The surface of chaperone modulatory protein CbpM from Paucimonas lemoignei is a patchwork. Leucines and isoleucines offer grease, but arginines crowd around them and a few acids sit between. A binder must cover the nonpolar patches while giving each nearby charge an opposite partner. Here an 88-residue, two-helix minibinder is changed step by step, each time from the incumbent, the best design so far. Every structure and every verdict on binding below is computed, not measured; whether any of these designs binds is unknown.

Target sequence: MVNVADWLWLNDEGFCSAQHLLEYSGLAADELDDLVENGVITPIDKTSRPQSFQLHYISVARLARRLRDDFELDRRGITLAMTLINRINELESERNRLRARLIHNRANYG

Starting binder sequence: MRRERRSREDERREAEEFYERYKELVDLAMKLRRRAKRAQRRLEERPGPDGPEVRRRRARSLELFLRLAQEAYDLAEEMFELMRLARR

Structure prediction before any mutation:
């Protein structure tokens, strides 16, 4: 917890540049650009230049690089895979909300 | 009582939203499966320096990736079942 890398991961509100994302993940610039364009990785302020990103996106970019390498994916394949992962996370949230509504309805139903 | 009318309208809206999300997720999972199968065929057609351990590692990773697609499909089925139960 004393080296710089550990400090960065302990700071959830920390920020990094696109250059840092590329350096720490191993993605190519056009691969990162595709993920940003498709909403997989979102800059803090879309209008600010240069773009800054929350540090947790380093993990997302590293996953994308690992998938690229493990499956020999091209740019579109990387984006497709990461989009699917995002949709799974979103659907899990929606499932949780739907389950909560069902529990409420059963209490009313009696 | 208004509860019955609201519940029916809510169920229709939720059913339509669920079907759209289900279709989108299935479509993405199918695209992912096609990409994964295409990559597997390239691996099988390339005898080169990869060797058995590299091919085995790639096969394991491909299987995990297909498992993610299956998880997406299973989640969509769970949402469909929950929506069906909510309509009762």
């Amino acid at each position: 917890m004393v080296n710089v890398a550990d400090w960065l991961w302990l700071n959830d509100e920390g920020f990094c540049s696109a250059q840092h994302l590329l350096e720490y993940s191993g993605l190519a610039a056009d691969e990162l650009d595709d993920l940003v364009e498709n909403g997989v990785i979102t800059p803090i302020d879309k209008t600010s230049r240069p773009q800054s990103f929350q540090l947790h996106y380093i993990s997302v970019a590293r996953l994308a690089r690992r998938l690229r390498d493990d499956f020999e994916l091209d740019r579109r394949g990387i984006t497709l895979a990461m989009t699917l992962i995002n949709r799974i996370n979103e659907l899990e949230s929606e499932r949780n909300r739907l389950r909560a509504r069902l529990i409420h309805n059963r209490a009313n139903y009696g | 009582m208004r509860r019955e009318r609201r519940s029916r309208e809510d169920e229709r809206r939720e059913a339509e939203e669920f079907y759209e999300r289900y279709k989108e997720l299935v479509d993405l999972a199918m695209k992912l499966r096609r990409r994964a199968k295409r990559a597997q065929r390239r691996l099988e057609e390339r005898p080169g320096p990869d060797g058995p351990e590299v091919r085995r590692r790639r096969a394991r990773s491909l299987e995990l990736f297909l498992r993610l697609a299956q998880e997406a499909y299973d989640l969509a089925e769970e949402m469909f079942e929950l929506m069906r139960l909510a309509r009762r």

In the starting model, binder helix 1 sets E14 against target R101 and E24 against target R87. Helix 2 lays F65, L68, L75, M79 and L82 along the target's nonpolar side chains, and its R58 pairs with target E72.

## Step 1: L82R

Would L82R, in binder helix 2, be a gain or a loss for predicted binding to the target?

Result: A loss, by prediction. The incumbent stays. L82 packs against target R95 and L98. With R82 the model finds no placement it can trust. Arginine probably suits this spot poorly because it brings positive charge close to R95.

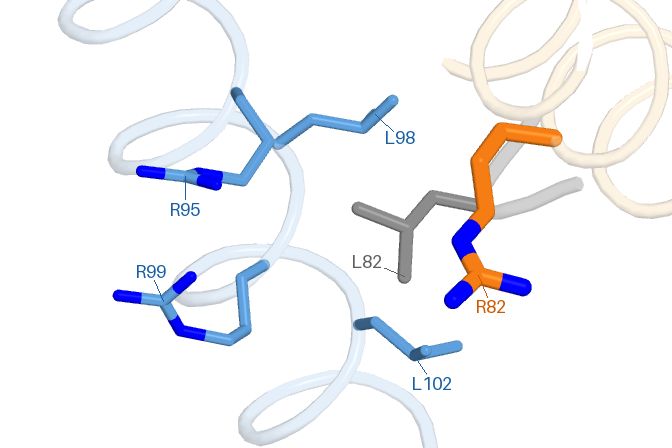
Close-up of L82R laid onto the earlier design's pose, with the old side chain gray, the new one orange and target residues R95, L98, R99 and L102 blue. These views use one predicted model apiece and draw its polar contacts as dashes; the text goes by what most predictions agree on, which may be fewer bonds.

## Step 2: E24N and A69I

Which direction does predicted binding move with E24N in helix 1 and A69I in helix 2?

Result: Downward, in the model. Neither mutation is kept. E24 forms a salt bridge with target R87, while A69 only grazes target L84. Asparagine is neutral, so losing the charge pair may contribute, but the two mutations come together and their shares can't be separated.

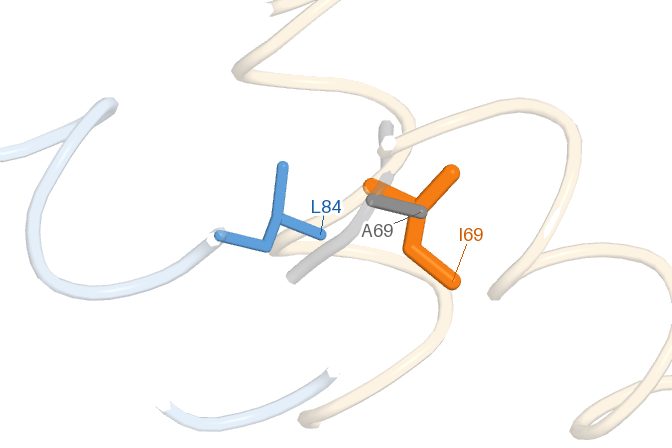
Close-up of A69I, with target residue L84 drawn.

## Step 3: L75A and M79R

Estimate whether L75A and M79R, both in helix 2, improve, impair or maintain predicted binding.

Result: Likely impair. The incumbent is unchanged. L75 lies over target I88, L91, E92 and R95, and M79 touches L91 and R95. The variant's interface is not modelled reliably. Together the mutations remove nonpolar bulk, a likely cost, though which one matters more is unknown.

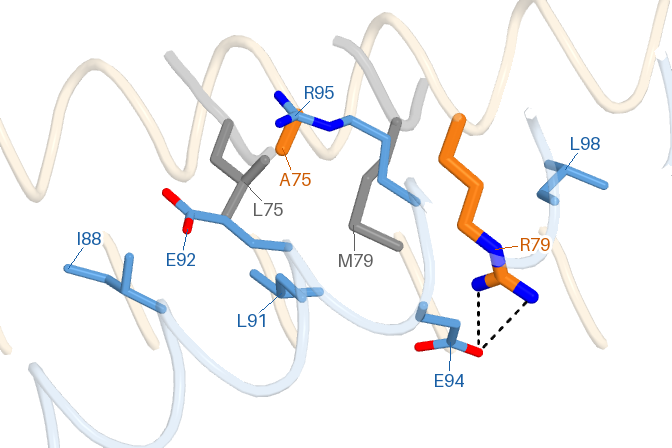
Close-up of L75A and M79R, with target residues I88, L91, E92, E94, R95 and L98 drawn.

## Step 4: R46K and L75M

Would R46K, in the loop, and L75M, in helix 2, be a gain or a loss for predicted binding to the target?

Result: A loss is predicted. The incumbent holds. R46 has no lasting contact with the target, and lysine keeps its charge. L75 has the same neighbours as before, and methionine is also nonpolar. The contacts don't explain this result.

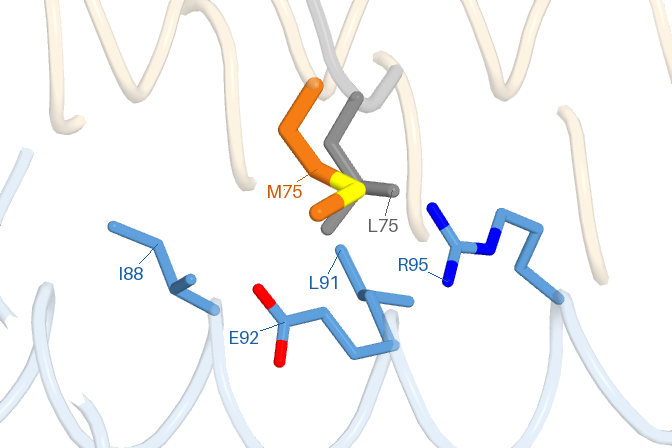
Close-up of L75M, with target residues I88, L91, E92 and R95 drawn.

## Step 5: M1I and D50L

Which direction does predicted binding move with M1I and D50L, both in binder loops?

Result: Upward, in the model. Both mutations are carried forward in a new incumbent. Neither position touches the target before or after. Elsewhere, binder L25 and A29 now reach target L84, while R35 comes near the like-charged R76. How the mutations lead to these changes is unclear, and neither can be credited alone.

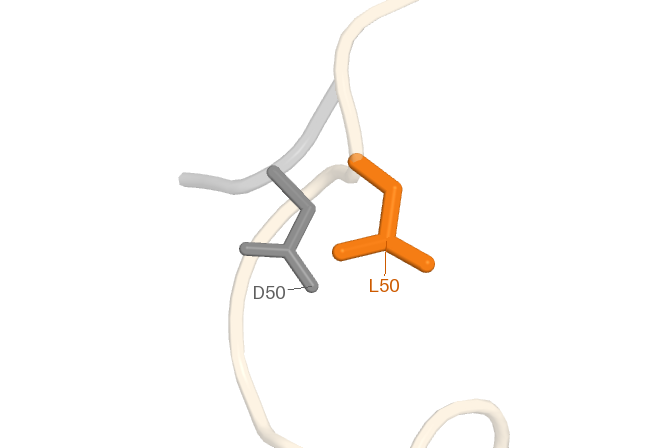
Close-up of D50L, with the old binder laid onto the new pose and no target residue close enough to be drawn.

## Step 6: L25I and R58Y

Estimate whether L25I in helix 1 and R58Y in helix 2 improve, impair or maintain predicted binding.

Result: Likely impair. Neither is kept. L25 packs against target L84, R87 and I88. R58 pairs with target E72 and hydrogen-bonds to the backbone of D70. Tyrosine lacks arginine's positive charge, so a lost salt bridge is a plausible cause, but L25I may also contribute.

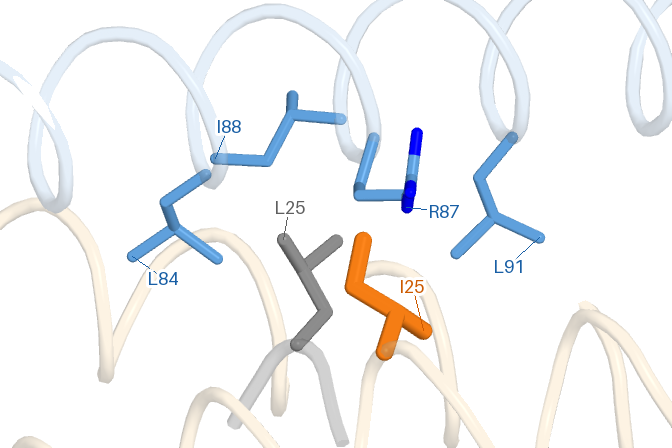
Close-up of L25I, with target residues L84, R87, I88 and L91 drawn.

## Step 7: R35I and M79R

Would R35I in helix 1 and M79R in helix 2 be a gain or a loss for predicted binding to the target?

Result: A large loss, by prediction. The incumbent remains. R35 pairs with target D74, though it also sits near the like-charged R76. M79 packs on target R95 and L98. Isoleucine can't replace the charge pair with D74, which may be part of the cost; the share of M79R is unresolved.

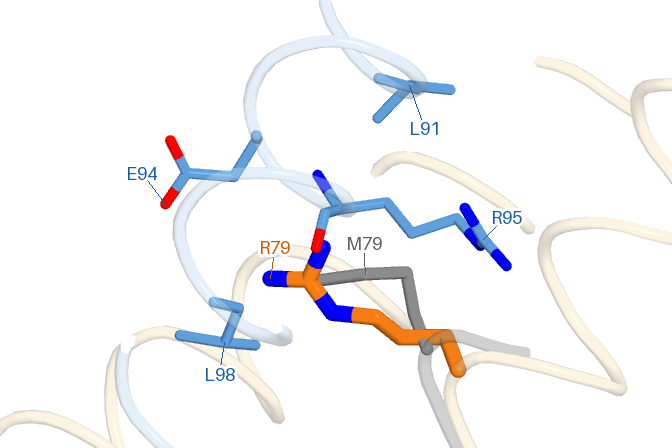
Close-up of M79R, with target residues L91, E94, R95 and L98 drawn.

## Step 8: F18S and E24I

Which direction does predicted binding move with F18S and E24I, both in helix 1?

Result: Downward, in the model. Both are dropped. F18 rests against target E94, and E24 now makes only slight contact with target R87. Serine is much smaller than phenylalanine, so lost packing is a reasonable guess, but E24I changes at the same time.

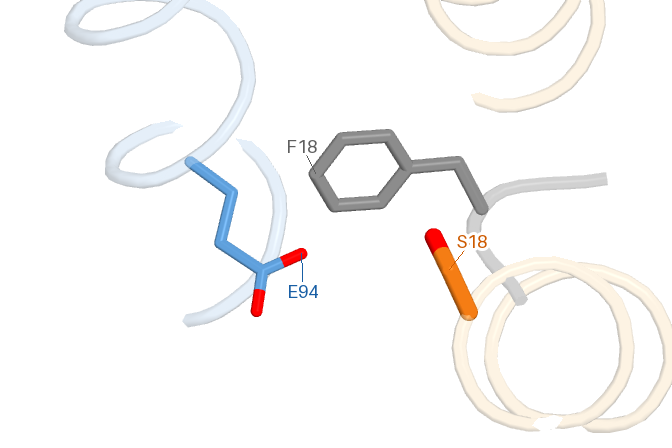
Close-up of F18S, with target residue E94 drawn.

## Step 9: L62Y and L75V

Estimate whether L62Y and L75V, both in helix 2, improve, impair or maintain predicted binding.

Result: Likely impair. The incumbent carries on. L62 lightly brushes target F71, while L75 packs on target L91, E92 and R95. Valine is smaller than leucine and may fill less of that space. Whether the larger tyrosine also hurts can't be told.

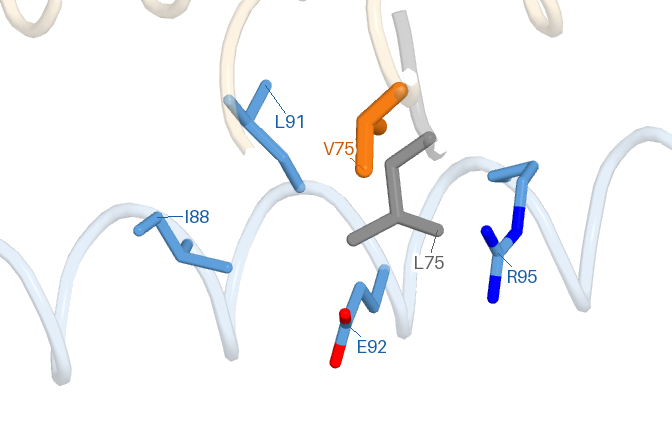
Close-up of L75V, with target residues I88, L91, E92 and R95 drawn.

## Step 10: L68S and A86P

Would L68S and A86P, both in helix 2, be a gain or a loss for predicted binding to the target?

Result: A large loss is predicted. Neither enters the incumbent. L68 packs on target I85 and I88; A86 is only marginally in contact with L102 and R106. Serine is too short to replace leucine's packing, a likely contributor, though A86P could account for much of the drop.

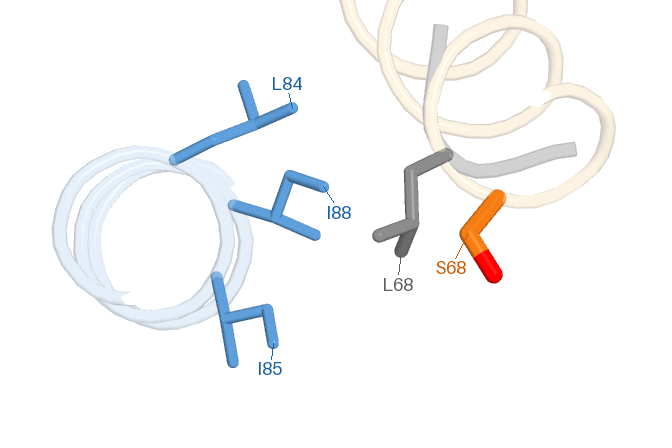
Close-up of L68S, with target residues L84, I85 and I88 drawn.

## Step 11: R57Y

Which direction does predicted binding move with R57Y, in helix 2?

Result: Sharply downward, in the model. The incumbent stays. R57 has only a weak contact with target D70. Tyrosine gives up the positive charge facing that acid, which may matter, but so slight a contact doesn't explain so large a drop.

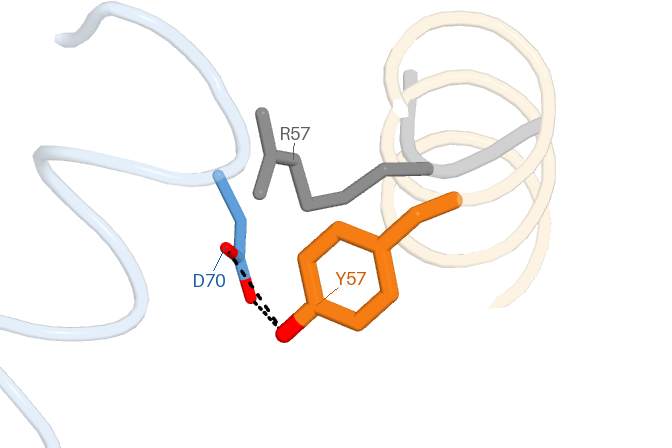
Close-up of R57Y, with target residue D70 drawn.

## Step 12: E24W and R46A

Estimate whether E24W in helix 1 and R46A in the loop improve, impair or maintain predicted binding.

Result: Likely impair. Both are set aside. E24 lies at the edge of contact with target R87, and R46 holds no stable contact. Tryptophan is large and uncharged, so it can't answer R87's positive charge as glutamate can. That is a possible reason, not an isolated one.

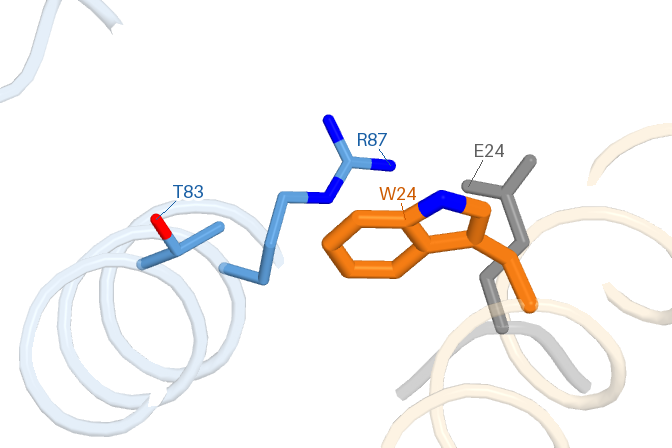
Close-up of E24W, with target residues T83 and R87 drawn.

## Step 13: F18L and M79D

Would F18L in helix 1 and M79D in helix 2 be a gain or a loss for predicted binding to the target?

Result: A large loss, by prediction. The incumbent is untouched. F18 packs on target E94, and M79 on target R95 and L98. Aspartate could in principle attract R95, yet the pair still fails in the model. Perhaps the loss of methionine's nonpolar packing outweighs that attraction; F18L may share the blame.

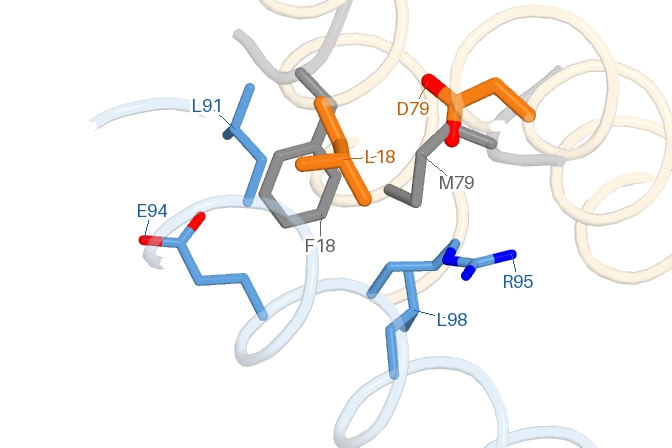
Close-up of F18L and M79D, with target residues L91, E94, R95 and L98 drawn.

## Step 14: L68K

Which direction does predicted binding move with L68K, in helix 2?

Result: Strongly upward, in the model. K68 is carried forward in a new incumbent. L68 packs on target I85 and I88; K68 keeps both contacts and adds a hydrogen bond to N89. Lysine's long carbon chain with a polar end plausibly suits this mixed spot. The binder also shifts: E17 now pairs with target R101 and E14 hydrogen-bonds to N105, while L25 loses L84 and R87.

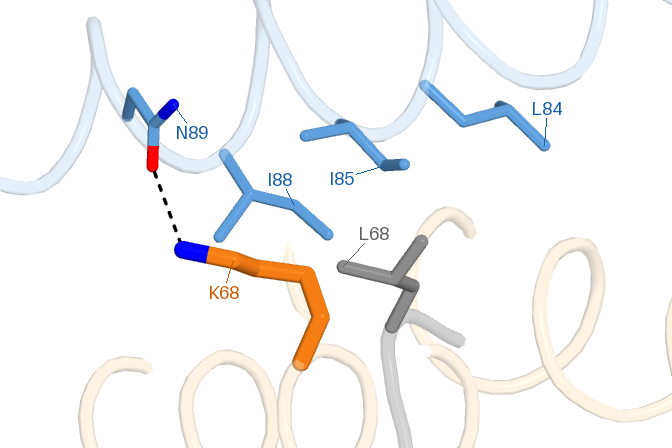
Close-up of L68K, with target residues L84, I85, I88 and N89 drawn.

## Step 15: K68A and E78R

Estimate whether K68A and E78R, both in helix 2, improve, impair or maintain predicted binding.

Result: Likely impair, and by a wide margin. The incumbent keeps K68 and E78. K68 packs on target I85 and I88 and bonds to N89; E78 forms salt bridges with target R95 and R99. Arginine would turn that attraction into repulsion, a likely cost, but K68A is not tested separately.

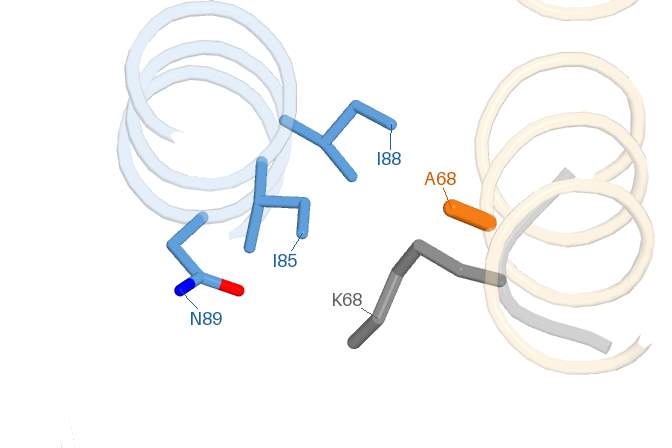
Close-up of K68A, with target residues I85, I88 and N89 drawn.

## Step 16: E11R and F65M

Would E11R in helix 1 and F65M in helix 2 be a gain or a loss for predicted binding to the target?

Result: A gain is predicted. Both join a new incumbent. Position 11 touches nothing on the target before or after. F65 packs on target L67, F71, A81 and I85; M65 keeps only L67 and F71. Elsewhere, R21 gains packing on L91 and L64 on L63. The contacts don't settle why the pair helps, or which mutation does.

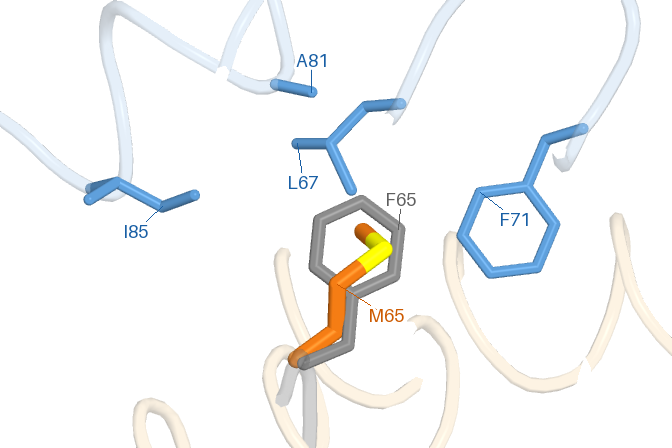
Close-up of F65M, with target residues L67, F71, A81 and I85 drawn.

## Step 17: A29I and A86L

Which direction does predicted binding move with A29I in helix 1 and A86L in helix 2?

Result: Sharply downward, in the model. The incumbent stands. A29 has no firm contact at this stage, while A86 packs on target L102. Both replacements are bulkier, so crowding is possible, but the contacts don't show it.

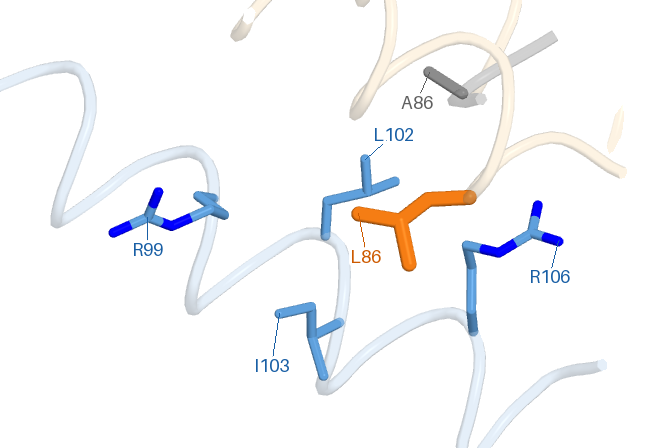
Close-up of A86L laid onto the earlier design's pose, with target residues R99, L102, I103 and R106 drawn.

## What this target wants

The best design overall is the incumbent from step 16, carrying M1I, E11R, D50L, F65M and L68K. It is predicted to bind far better than the start.

Final binder sequence: IRRERRSREDRRREAEEFYERYKELVDLAMKLRRRAKRAQRRLEERPGPLGPEVRRRRARSLELMLRKAQEAYDLAEEMFELMRLARR

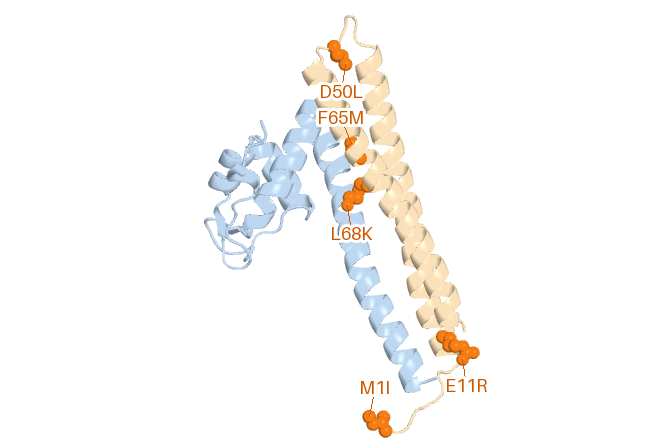
The whole final complex, with the target pale blue, the binder pale orange and the side chains that differ from the start shown as orange spheres.

The predictions favor a binder that matches the target's patchwork. The clearest lesson is at position 68, where a long side chain with a polar end packs on target I85 and I88 and reaches N89. Serine and alanine there both accompany large losses, though each arrives with another mutation.

Nonpolar side chains are favored at positions 75, 79 and 82, near target L91, R95 and R99. L82R loses on its own. Alanine, methionine and valine at 75, and arginine and aspartate at 79, lose only in combinations, so their individual costs stay uncertain. At 18, phenylalanine outlasts serine and leucine with the same doubt.

Charge should oppose charge. Acids at 17, 24 and 78 face target R101, R87, R95 and R99; arginines at 57 and 58 face D70 and E72. R57Y loses alone, while the evidence at 24, 58 and 78 comes from paired mutations. Avoid adding positive charge beside the target's arginines, and be wary of bulk or proline at 86, where both tested changes accompany large losses. Finally, positions without target contact aren't necessarily neutral: M1I and D50L together accompany a predicted gain that contacts alone don't explain.